# Nanobody changes against an Oerskovia death-on-curing toxin

The target was a death-on-curing family toxin from a type II toxin-antitoxin system of Oerskovia, possibly a single domain of it.

Target sequence: MTRYVTLTEAMAVVDRNSWHVRDLGLLDSVCQRPRARMYDVELYEGLDLKAATIMDSANRLHPLHDGNKRLSLILVHVFYALNGRRLVGDQIEMADFVIEVADTHLPLEKMSEWLDAHTRERRG

Starting nanobody, numbered sequentially along the chain: QVQLVESGGGLVQAGGSLRLSCAASGRTISDYLVGWFRQAPGKERDIVAAIDWSGALPYYADSVKGRFTISRDNAKNTVYLQMNSLKPEDTAVYYCNAQRDYGGGRGGDTSWGQGTQVTVSS

Predicted complex (target, then binder):
Amino acid sequence: MTRYVTLTEAMAVVDRNSWHVRDLGLLDSVCQRPRARMYDVELYEGLDLKAATIMDSANRLHPLHDGNKRLSLILVHVFYALNGRRLVGDQIEMADFVIEVADTHLPLEKMSEWLDAHTRERRG
Amino acid sequence: QVQLVESGGGLVQAGGSLRLSCAASGRTISDYLVGWFRQAPGKERDIVAAIDWSGALPYYADSVKGRFTISRDNAKNTVYLQMNSLKPEDTAVYYCNAQRDYGGGRGGDTSWGQGTQVTVSS
């Protein structure tokens, strides 16, 4: 069963980085989007697509006054860790990806493909 | 509690366009997750599109991406589905669904409309 980042966990990340929430409801939206379900239909199937929604939401909705790109990457790291996965790649690679997502409105499917290529199981 | 009424369906030729409306009454749906579903004869009801309270991050089924656009107007308490480049396979009864909680619709506040028929002829 998929484990999701909670608003409490997201706020802990925000507090640790001394960031300032602009809109708490939007931060909650970032946390809730990956679990979206309408009746028996899961809107975002699979860990990579769910992680993409977190990154997309944080960079589109801007729940913080500043730090939304970094927040998005941290929350995706936390999300994968909760689900037995880890992001792989160096800091430059990760930063370039987040910048592309934020600047170009990269489609979720493209983000999911990138994430699939840059994640591994944490234990074999 | 919430009543949903779909409108805007009809008969249209392939390649044409229709705009469906889902008007809510009884309660404001501005904080609801709203989706359009469709059911063709002999088939299960399938999701088409969904939109959250922010309005900025819609979901689309692969079969309609690039052709359909979901939007919301919270001032009018209404959600729309703009359907362009319609194909005969889009023929179905289209239903609106609204639920207050992203994953809590099972025991929470959820509603369906009565449906509106869309028929696309070749």
């Amino acid at each position: 069963m998929t484990r999701y980042v909670t608003l409490t966990e997201a706020m802990a990340v925000v507090d640790r980085n001394s960031w300032h929430v602009r809109d708490l409801g939007l931060l909650d939206s970032v946390c809730q989007r990956p679990r979206a379900r309408m009746y028996d239909v899961e809107l975002y199937e699979g860990l990579d697509l769910k992680a993409a929604t977190i990154m997309d939401s944080a960079n589109r909705l801007h729940p913080l006054h500043d730090g939304n790109k970094r927040l998005s990457l941290i929350l995706v790291h936390v999300f994968y860790a909760l689900n037995g996965r880890r992001l792989v790649g160096d800091q430059i690679e990760m930063a370039d990806f987040v910048i592309e997502v934020a600047d170009t409105h990269l489609p979720l499917e493209k983000m999911s493909e990138w994430l699939d290529a840059h994640t591994r199981e944490r234990r074999g | 509690q919430v009543q949903l009424v779909e409108s805007g369906g009809g008969l249209v030729q392939a390649g044409g366009s229709l705009r469906l409306s889902c008007a809510a009454s009884g309660r404001t749906i501005s904080d609801y997750l709203v989706g359009w579903f469709r059911q063709a004869p002999g088939k299960e009801r399938d999701i088409v599109a969904a939109i959250d309270w922010s309005g900025a991050l819609p979901y689309y089924a692969d079969s309609v991406k690039g052709r359909f656009t979901i939007s919301r107007d919270n001032a009018k308490n209404t959600v729309y589905l703009q359907m362009n480049s319609l194909k005969p396979e889009d023929t179905a009864v289209y239903y609106c669904n609204a639920q207050r909680d992203y994953g809590g619709g099972r025991g929470g506040d959820t509603s369906w409309g009565q449906g509106t028929q869309v028929t696309v002829s070749s």

The site combined target helix residues, including S29, Q32, R33, S57, R60, L61 and E109, with a loop stretch from R35 to Y44. Structures and outcomes alike came from a prediction model, with nothing measured in an assay. Each candidate was compared with the parent sequence, the best design up to that point.

## 1. N97→Q

N97→Q in CDR3 left the predicted chance of binding about the same. Asparagine had rested against target M38, whereas the longer glutamine only grazed it. The parent stayed.

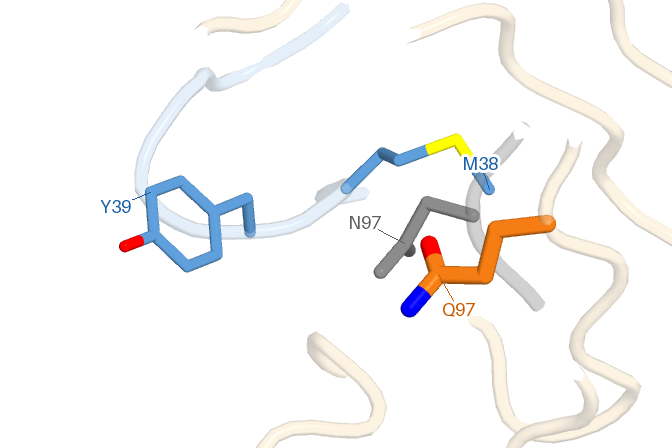
N97→Q beside target M38 and Y39, with the old side chain gray, the new one orange and target residues blue. In every panel, a dashed line is a polar contact in that particular model; the text follows the consensus of the predictions, so the two can differ.

## 2. G35→E/Y59→I/Y102→F

With G35→E/Y59→I/Y102→F, the nanobody was far less likely to bind, by the model, and could not be placed reliably. In the parent, G35 had skimmed target M38, Y59 had met target L43 and Y44, and Y102 had met target Q32, A36 and R37. A charge beside the greasy methionine may have been costly, but no change was isolated.

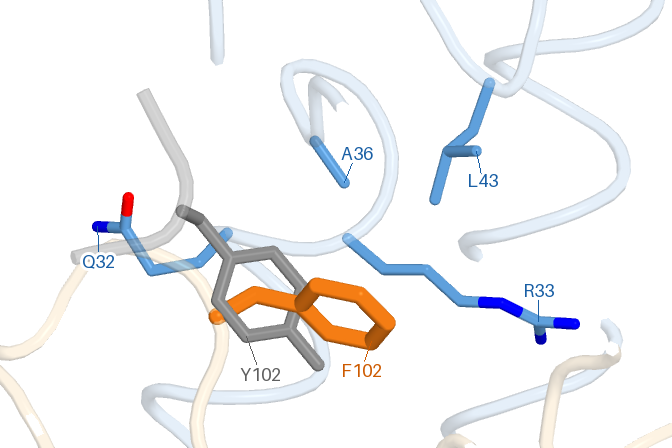
Y102→F with target Q32, R33, A36 and L43.

## 3. V34→I/Y102→S/R106→K

V34→I/Y102→S/R106→K made little predicted difference. In CDR3, S102 lost the tyrosine's contacts, including its backbone hydrogen bond to target R37, while K106 gained a salt bridge to target D40 and contact with target Y39. CDR1 position 34 still just brushed target M38. Gain and loss may have cancelled, and the parent stayed.

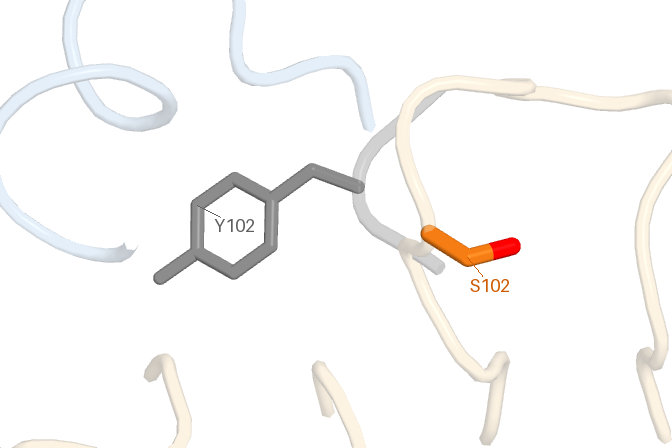
Y102→S, with the old binder laid onto the new pose and no target residue close enough to draw.

## 4. G35→V

The model rated G35→V far less likely to bind. This CDR1 glycine had lain at the edge of target M38, and the variant had no dependable placement. Since the glutamate candidate had also fared badly, there was probably little room for a side chain here.

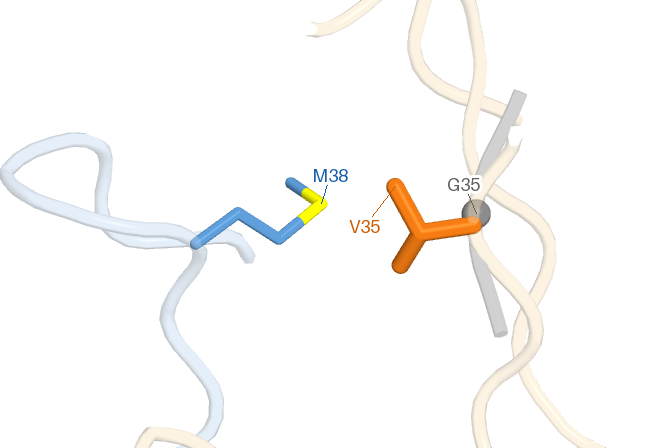
G35→V beside target M38.

## 5. L33→P

L33→P in CDR1 was about as likely to bind as the parent, by the model. Proline lightly touched target M38 and L43, where leucine had sat firmly on M38. Binder N97 also lost M38, while binder D52 gained target Y44 and binder Y102 gained target R35. The reshuffle was not kept.

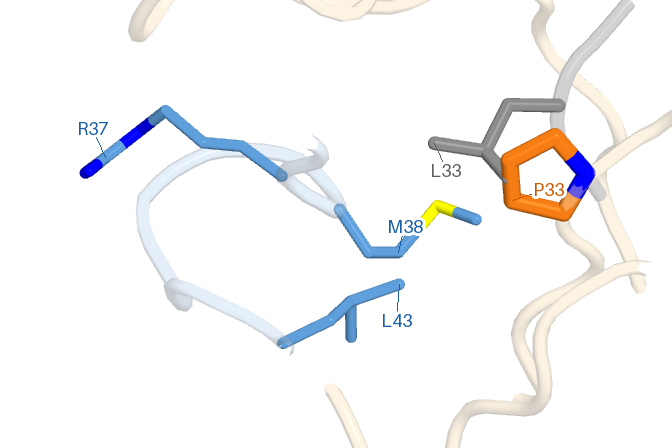
L33→P with target R37, M38 and L43.

## 6. A50→W

A50→W in CDR2 made binding less likely, by the model. Alanine had just reached target M38 and L43, and the tryptophan variant's placement was uncertain. The large ring probably crowded that space despite its hydrophobic character.

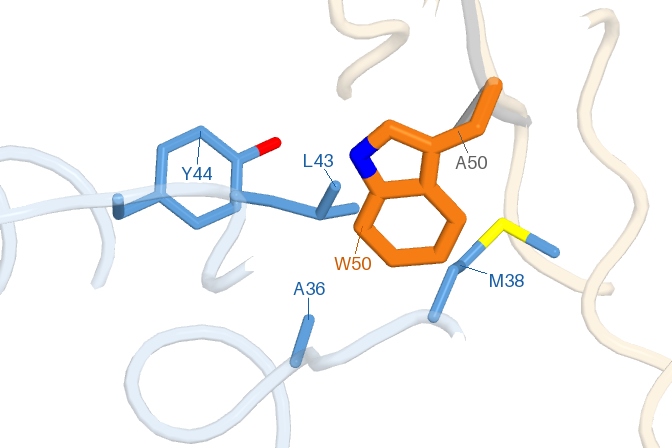
A50→W laid onto the earlier design's pose, with target A36, M38, L43 and Y44.

## 7. S54→F/A56→L/Q99→E

For S54→F/A56→L/Q99→E, the prediction hardly moved. In CDR2, F54 reached target G25 and S29, and L56 firmed up a faint contact with target L61. In CDR3, E99 still met target M38, but its hydrogen bond went to the backbone of target Y39 instead of R37. The added contacts brought no net gain, and the parent stayed.

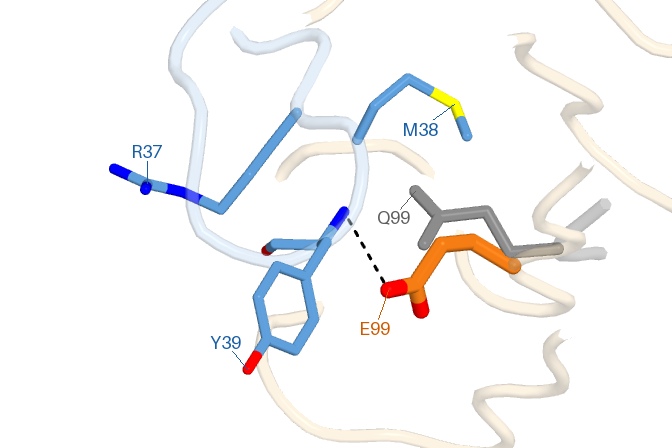
Q99→E with target R37, M38 and Y39.

## 8. A56→V

A56→V left the nanobody neither more nor less likely to bind, by the model. Valine leaned on target R60, where alanine had grazed R60 and L61. This small addition of CDR2 surface was not carried forward.

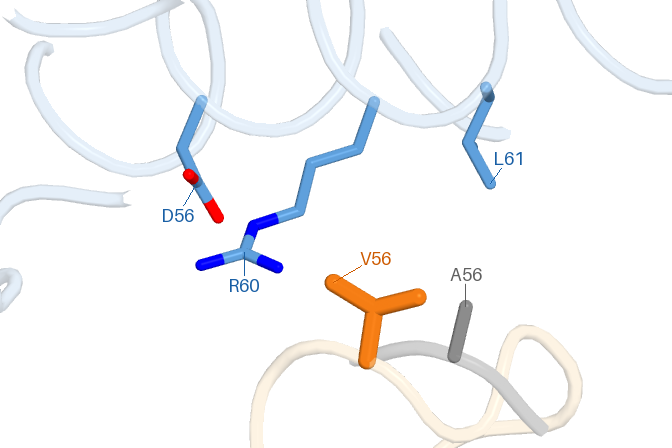
A56→V with target D56, R60 and L61.

## 9. D52→L/G103→D

By the model, D52→L/G103→D was far more likely to bind. Neither original residue had made a steady contact. L52 in CDR2 now lay against target R33, and D103 in CDR3 came just within reach of target R37. Leucine can cover the hydrocarbon stem of an arginine, and aspartate complements its charge, so either might have helped. The pair became the parent sequence.

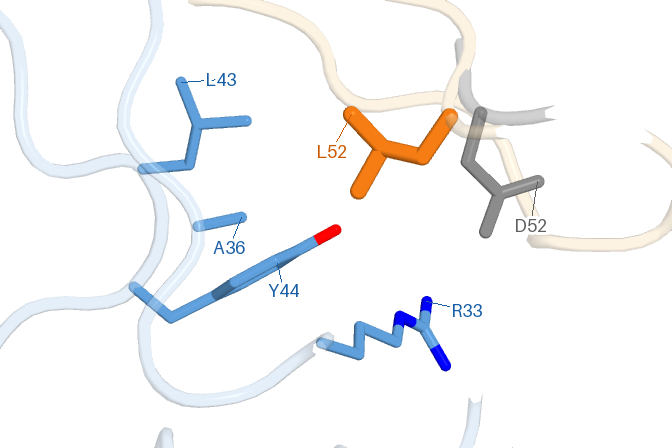
D52→L with target R33, A36, L43 and Y44.

## 10. Q99→D

Q99→D lowered the predicted likelihood of binding. Glutamine had lain against target M38 and hydrogen-bonded to the backbone of target R37 and Y39, whereas aspartate only skimmed M38 and Y39. The longer glutamate had been tolerated in candidate 7, suggesting that reach mattered more than charge.

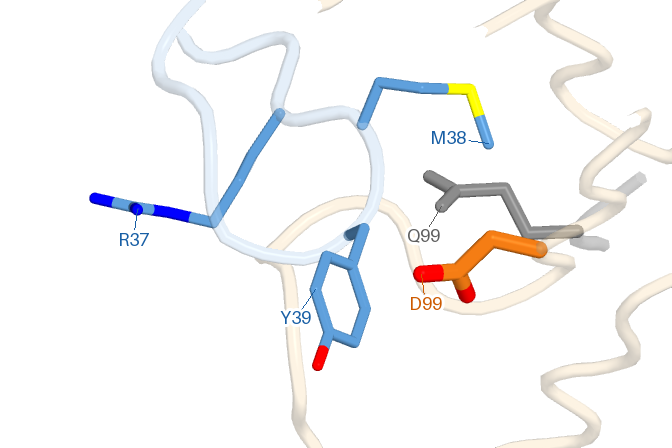
Q99→D with target R37, M38 and Y39.

## 11. Y102→S

The model saw no real change with Y102→S. Serine replaced the ring's contact with target Q32 by a hydrogen bond and kept the backbone bond to target R37, although binder L57 lost target R60. The ring appeared dispensable, but the parent stayed.

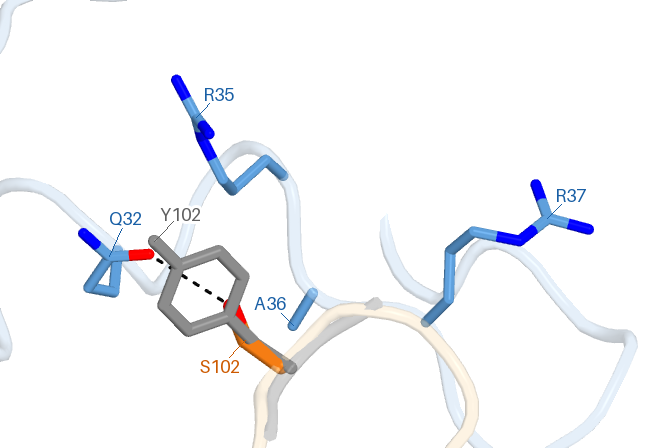
Y102→S with target Q32, R35, A36 and R37.

## 12. A56→L/L57→P/G105→T

A56→L/L57→P/G105→T was more likely to bind, by the model. L56 spread across target R33, S57 and L61, while P57 kept target R60 and gave up R33. T105 made no lasting contact, and binder Y59 lost target Y44. Leucine had brought no net gain in candidate 7, so proline may have helped by shaping CDR2, though this was not isolated. All three changes entered the parent sequence.

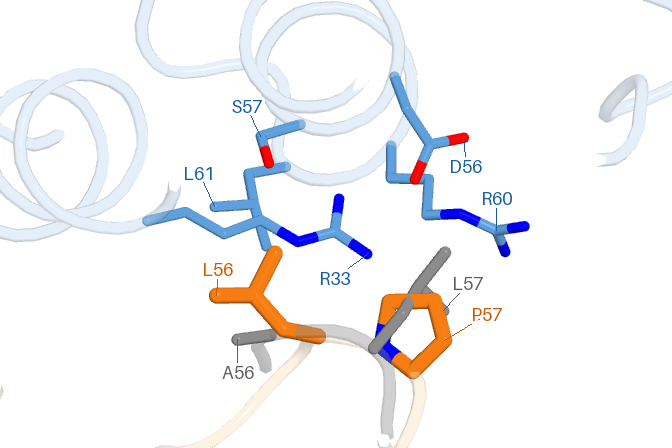
L57→P and A56→L with target R33, D56, S57, R60 and L61.

## 13. L56→F/A98→I/Y102→V

L56→F/A98→I/Y102→V came out less likely to bind in the model. F56 kept the leucine's partners and added target S29. In CDR3, V102 traded target Q32 for A36 while keeping its backbone bond to target R37, and binder L52 also gained A36. However, binder positions 97 and 98 both lost touch with target M38, which may have outweighed the additions.

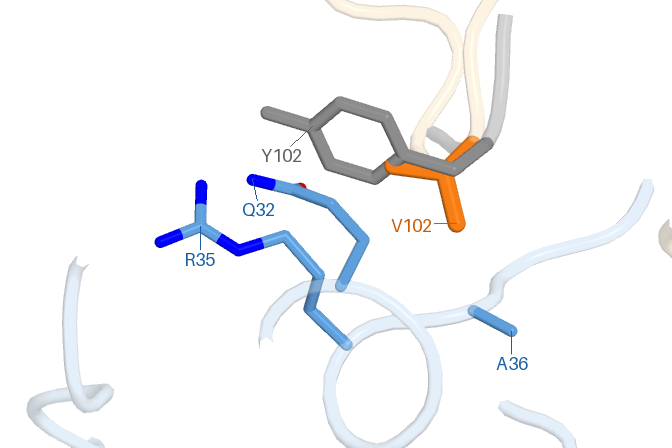
Y102→V with target Q32, R35 and A36.

## 14. P57→G/Y59→L

Binding was predicted to be less likely after P57→G/Y59→L in CDR2. Glycine lost the proline's contact with target R60, while L59 kept target L43 and added Y44. Despite further gains at target L43 and R33, binder I47 lost target M38 and binder Q99 lost its bond to target Y39. A looser loop was one possible explanation.

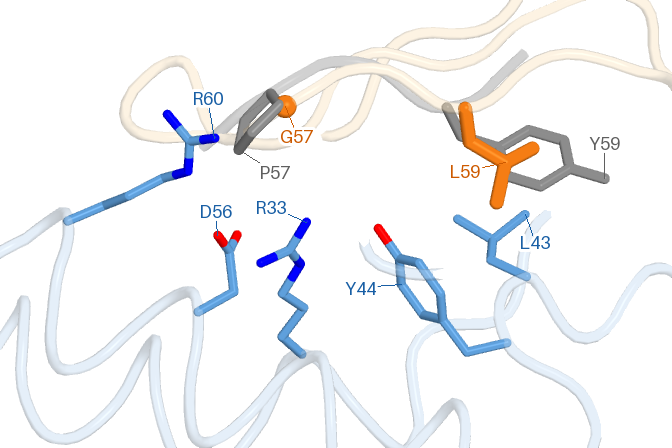
Y59→L and P57→G with target R33, L43, Y44, D56 and R60.

## 15. L52→P/L56→I/P57→K

L52→P/L56→I/P57→K was far less likely to bind, by the model, which found no convincing arrangement. These CDR2 positions had together covered target R33, S57, R60 and L61. Lysine could have been repelled by the arginines, or the new proline and isoleucine could have distorted the loop.

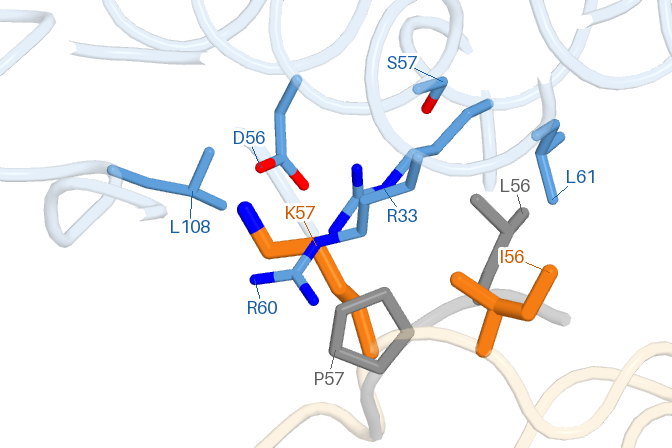
L56→I and P57→K laid onto the earlier design's pose, with target R33, D56, S57, R60, L61 and L108.

## 16. G55→N/L56→R

With G55→N/L56→R, the predicted chance of binding fell sharply and the complex became uncertain. G55 had grazed target L61, and L56 had lain against target R33, S57 and L61. A positive charge probably suited that spot poorly, though losing glycine may also have strained the turn.

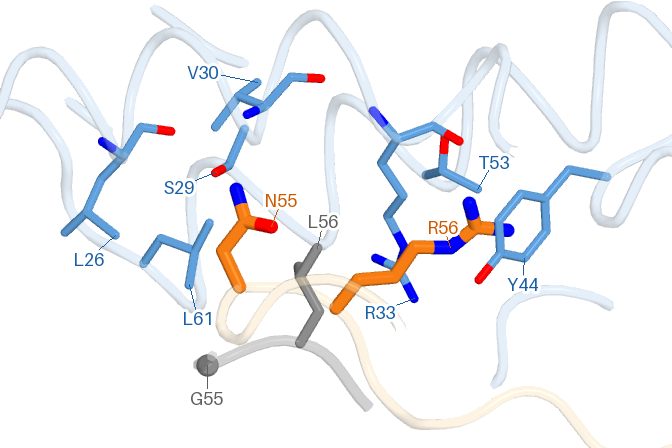
L56→R and G55→N laid onto the earlier design's pose, with target L26, S29, V30, R33, Y44, T53 and L61.

## 17. L33→F

The model judged L33→F in CDR1 more likely to bind. Phenylalanine itself touched target M38 less than leucine had, but binder A50 settled onto M38 and binder W53 gained target R33 and A36. The benefit therefore seemed indirect, perhaps through repositioning CDR2. The change was kept.

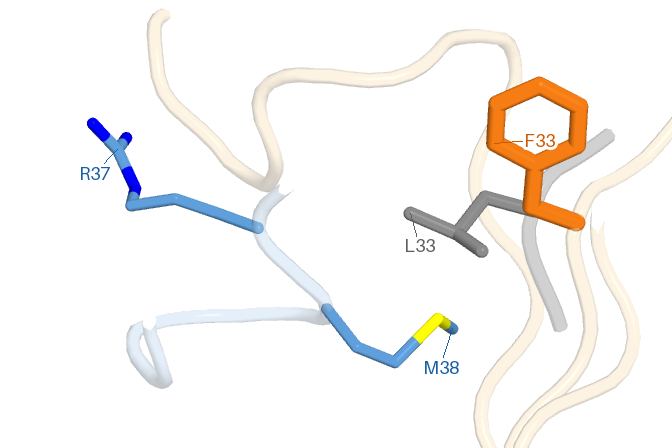
L33→F with target R37 and M38.

## What the predictions favored

Candidate 17 was the best overall, carrying L33→F/D52→L/A56→L/L57→P/G103→D/G105→T. By the model, it was far more likely to bind than the starting nanobody, and its interface was confidently placed.

Final sequence: QVQLVESGGGLVQAGGSLRLSCAASGRTISDYFVGWFRQAPGKERDIVAAILWSGLPPYYADSVKGRFTISRDNAKNTVYLQMNSLKPEDTAVYYCNAQRDYDGTRGGDTSWGQGTQVTVSS

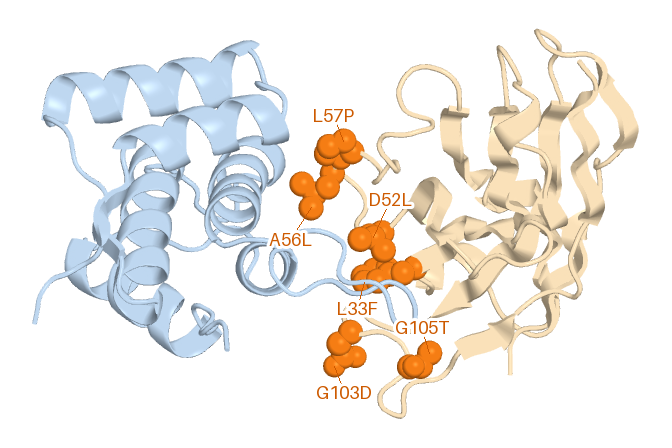
The final complex, with the target pale blue, the binder pale orange and side chains that differ from the start as orange spheres.

The predictions favored a close, mostly hydrophobic enclosure for target M38, formed by binder F37, I47, A50, N97 and Q99. Phenylalanine at binder position 33 helped, while G35 and A50 were best left small. The backbone of the target loop called for hydrogen-bond partners: a side chain with glutamine's reach at binder position 99, and the main chain of binder residues 102 and 104.

Against the target helices, the model favored a nonpolar CDR2, with binder W53 across target S29, Q32, R33 and A36, binder L56 on target R33, S57, R60 and L61, and binder P57 on target R60. Around the edge, binder L52 and Y59 covered target L43, binder W112 met target Y39, and binder K65 formed a salt bridge with target E109.

The predictions argued against bulk at binder positions 35 and 50, a short aspartate at 99 and, less certainly because other changes came with them, glycine at 57 or positive charges at 56 and 57.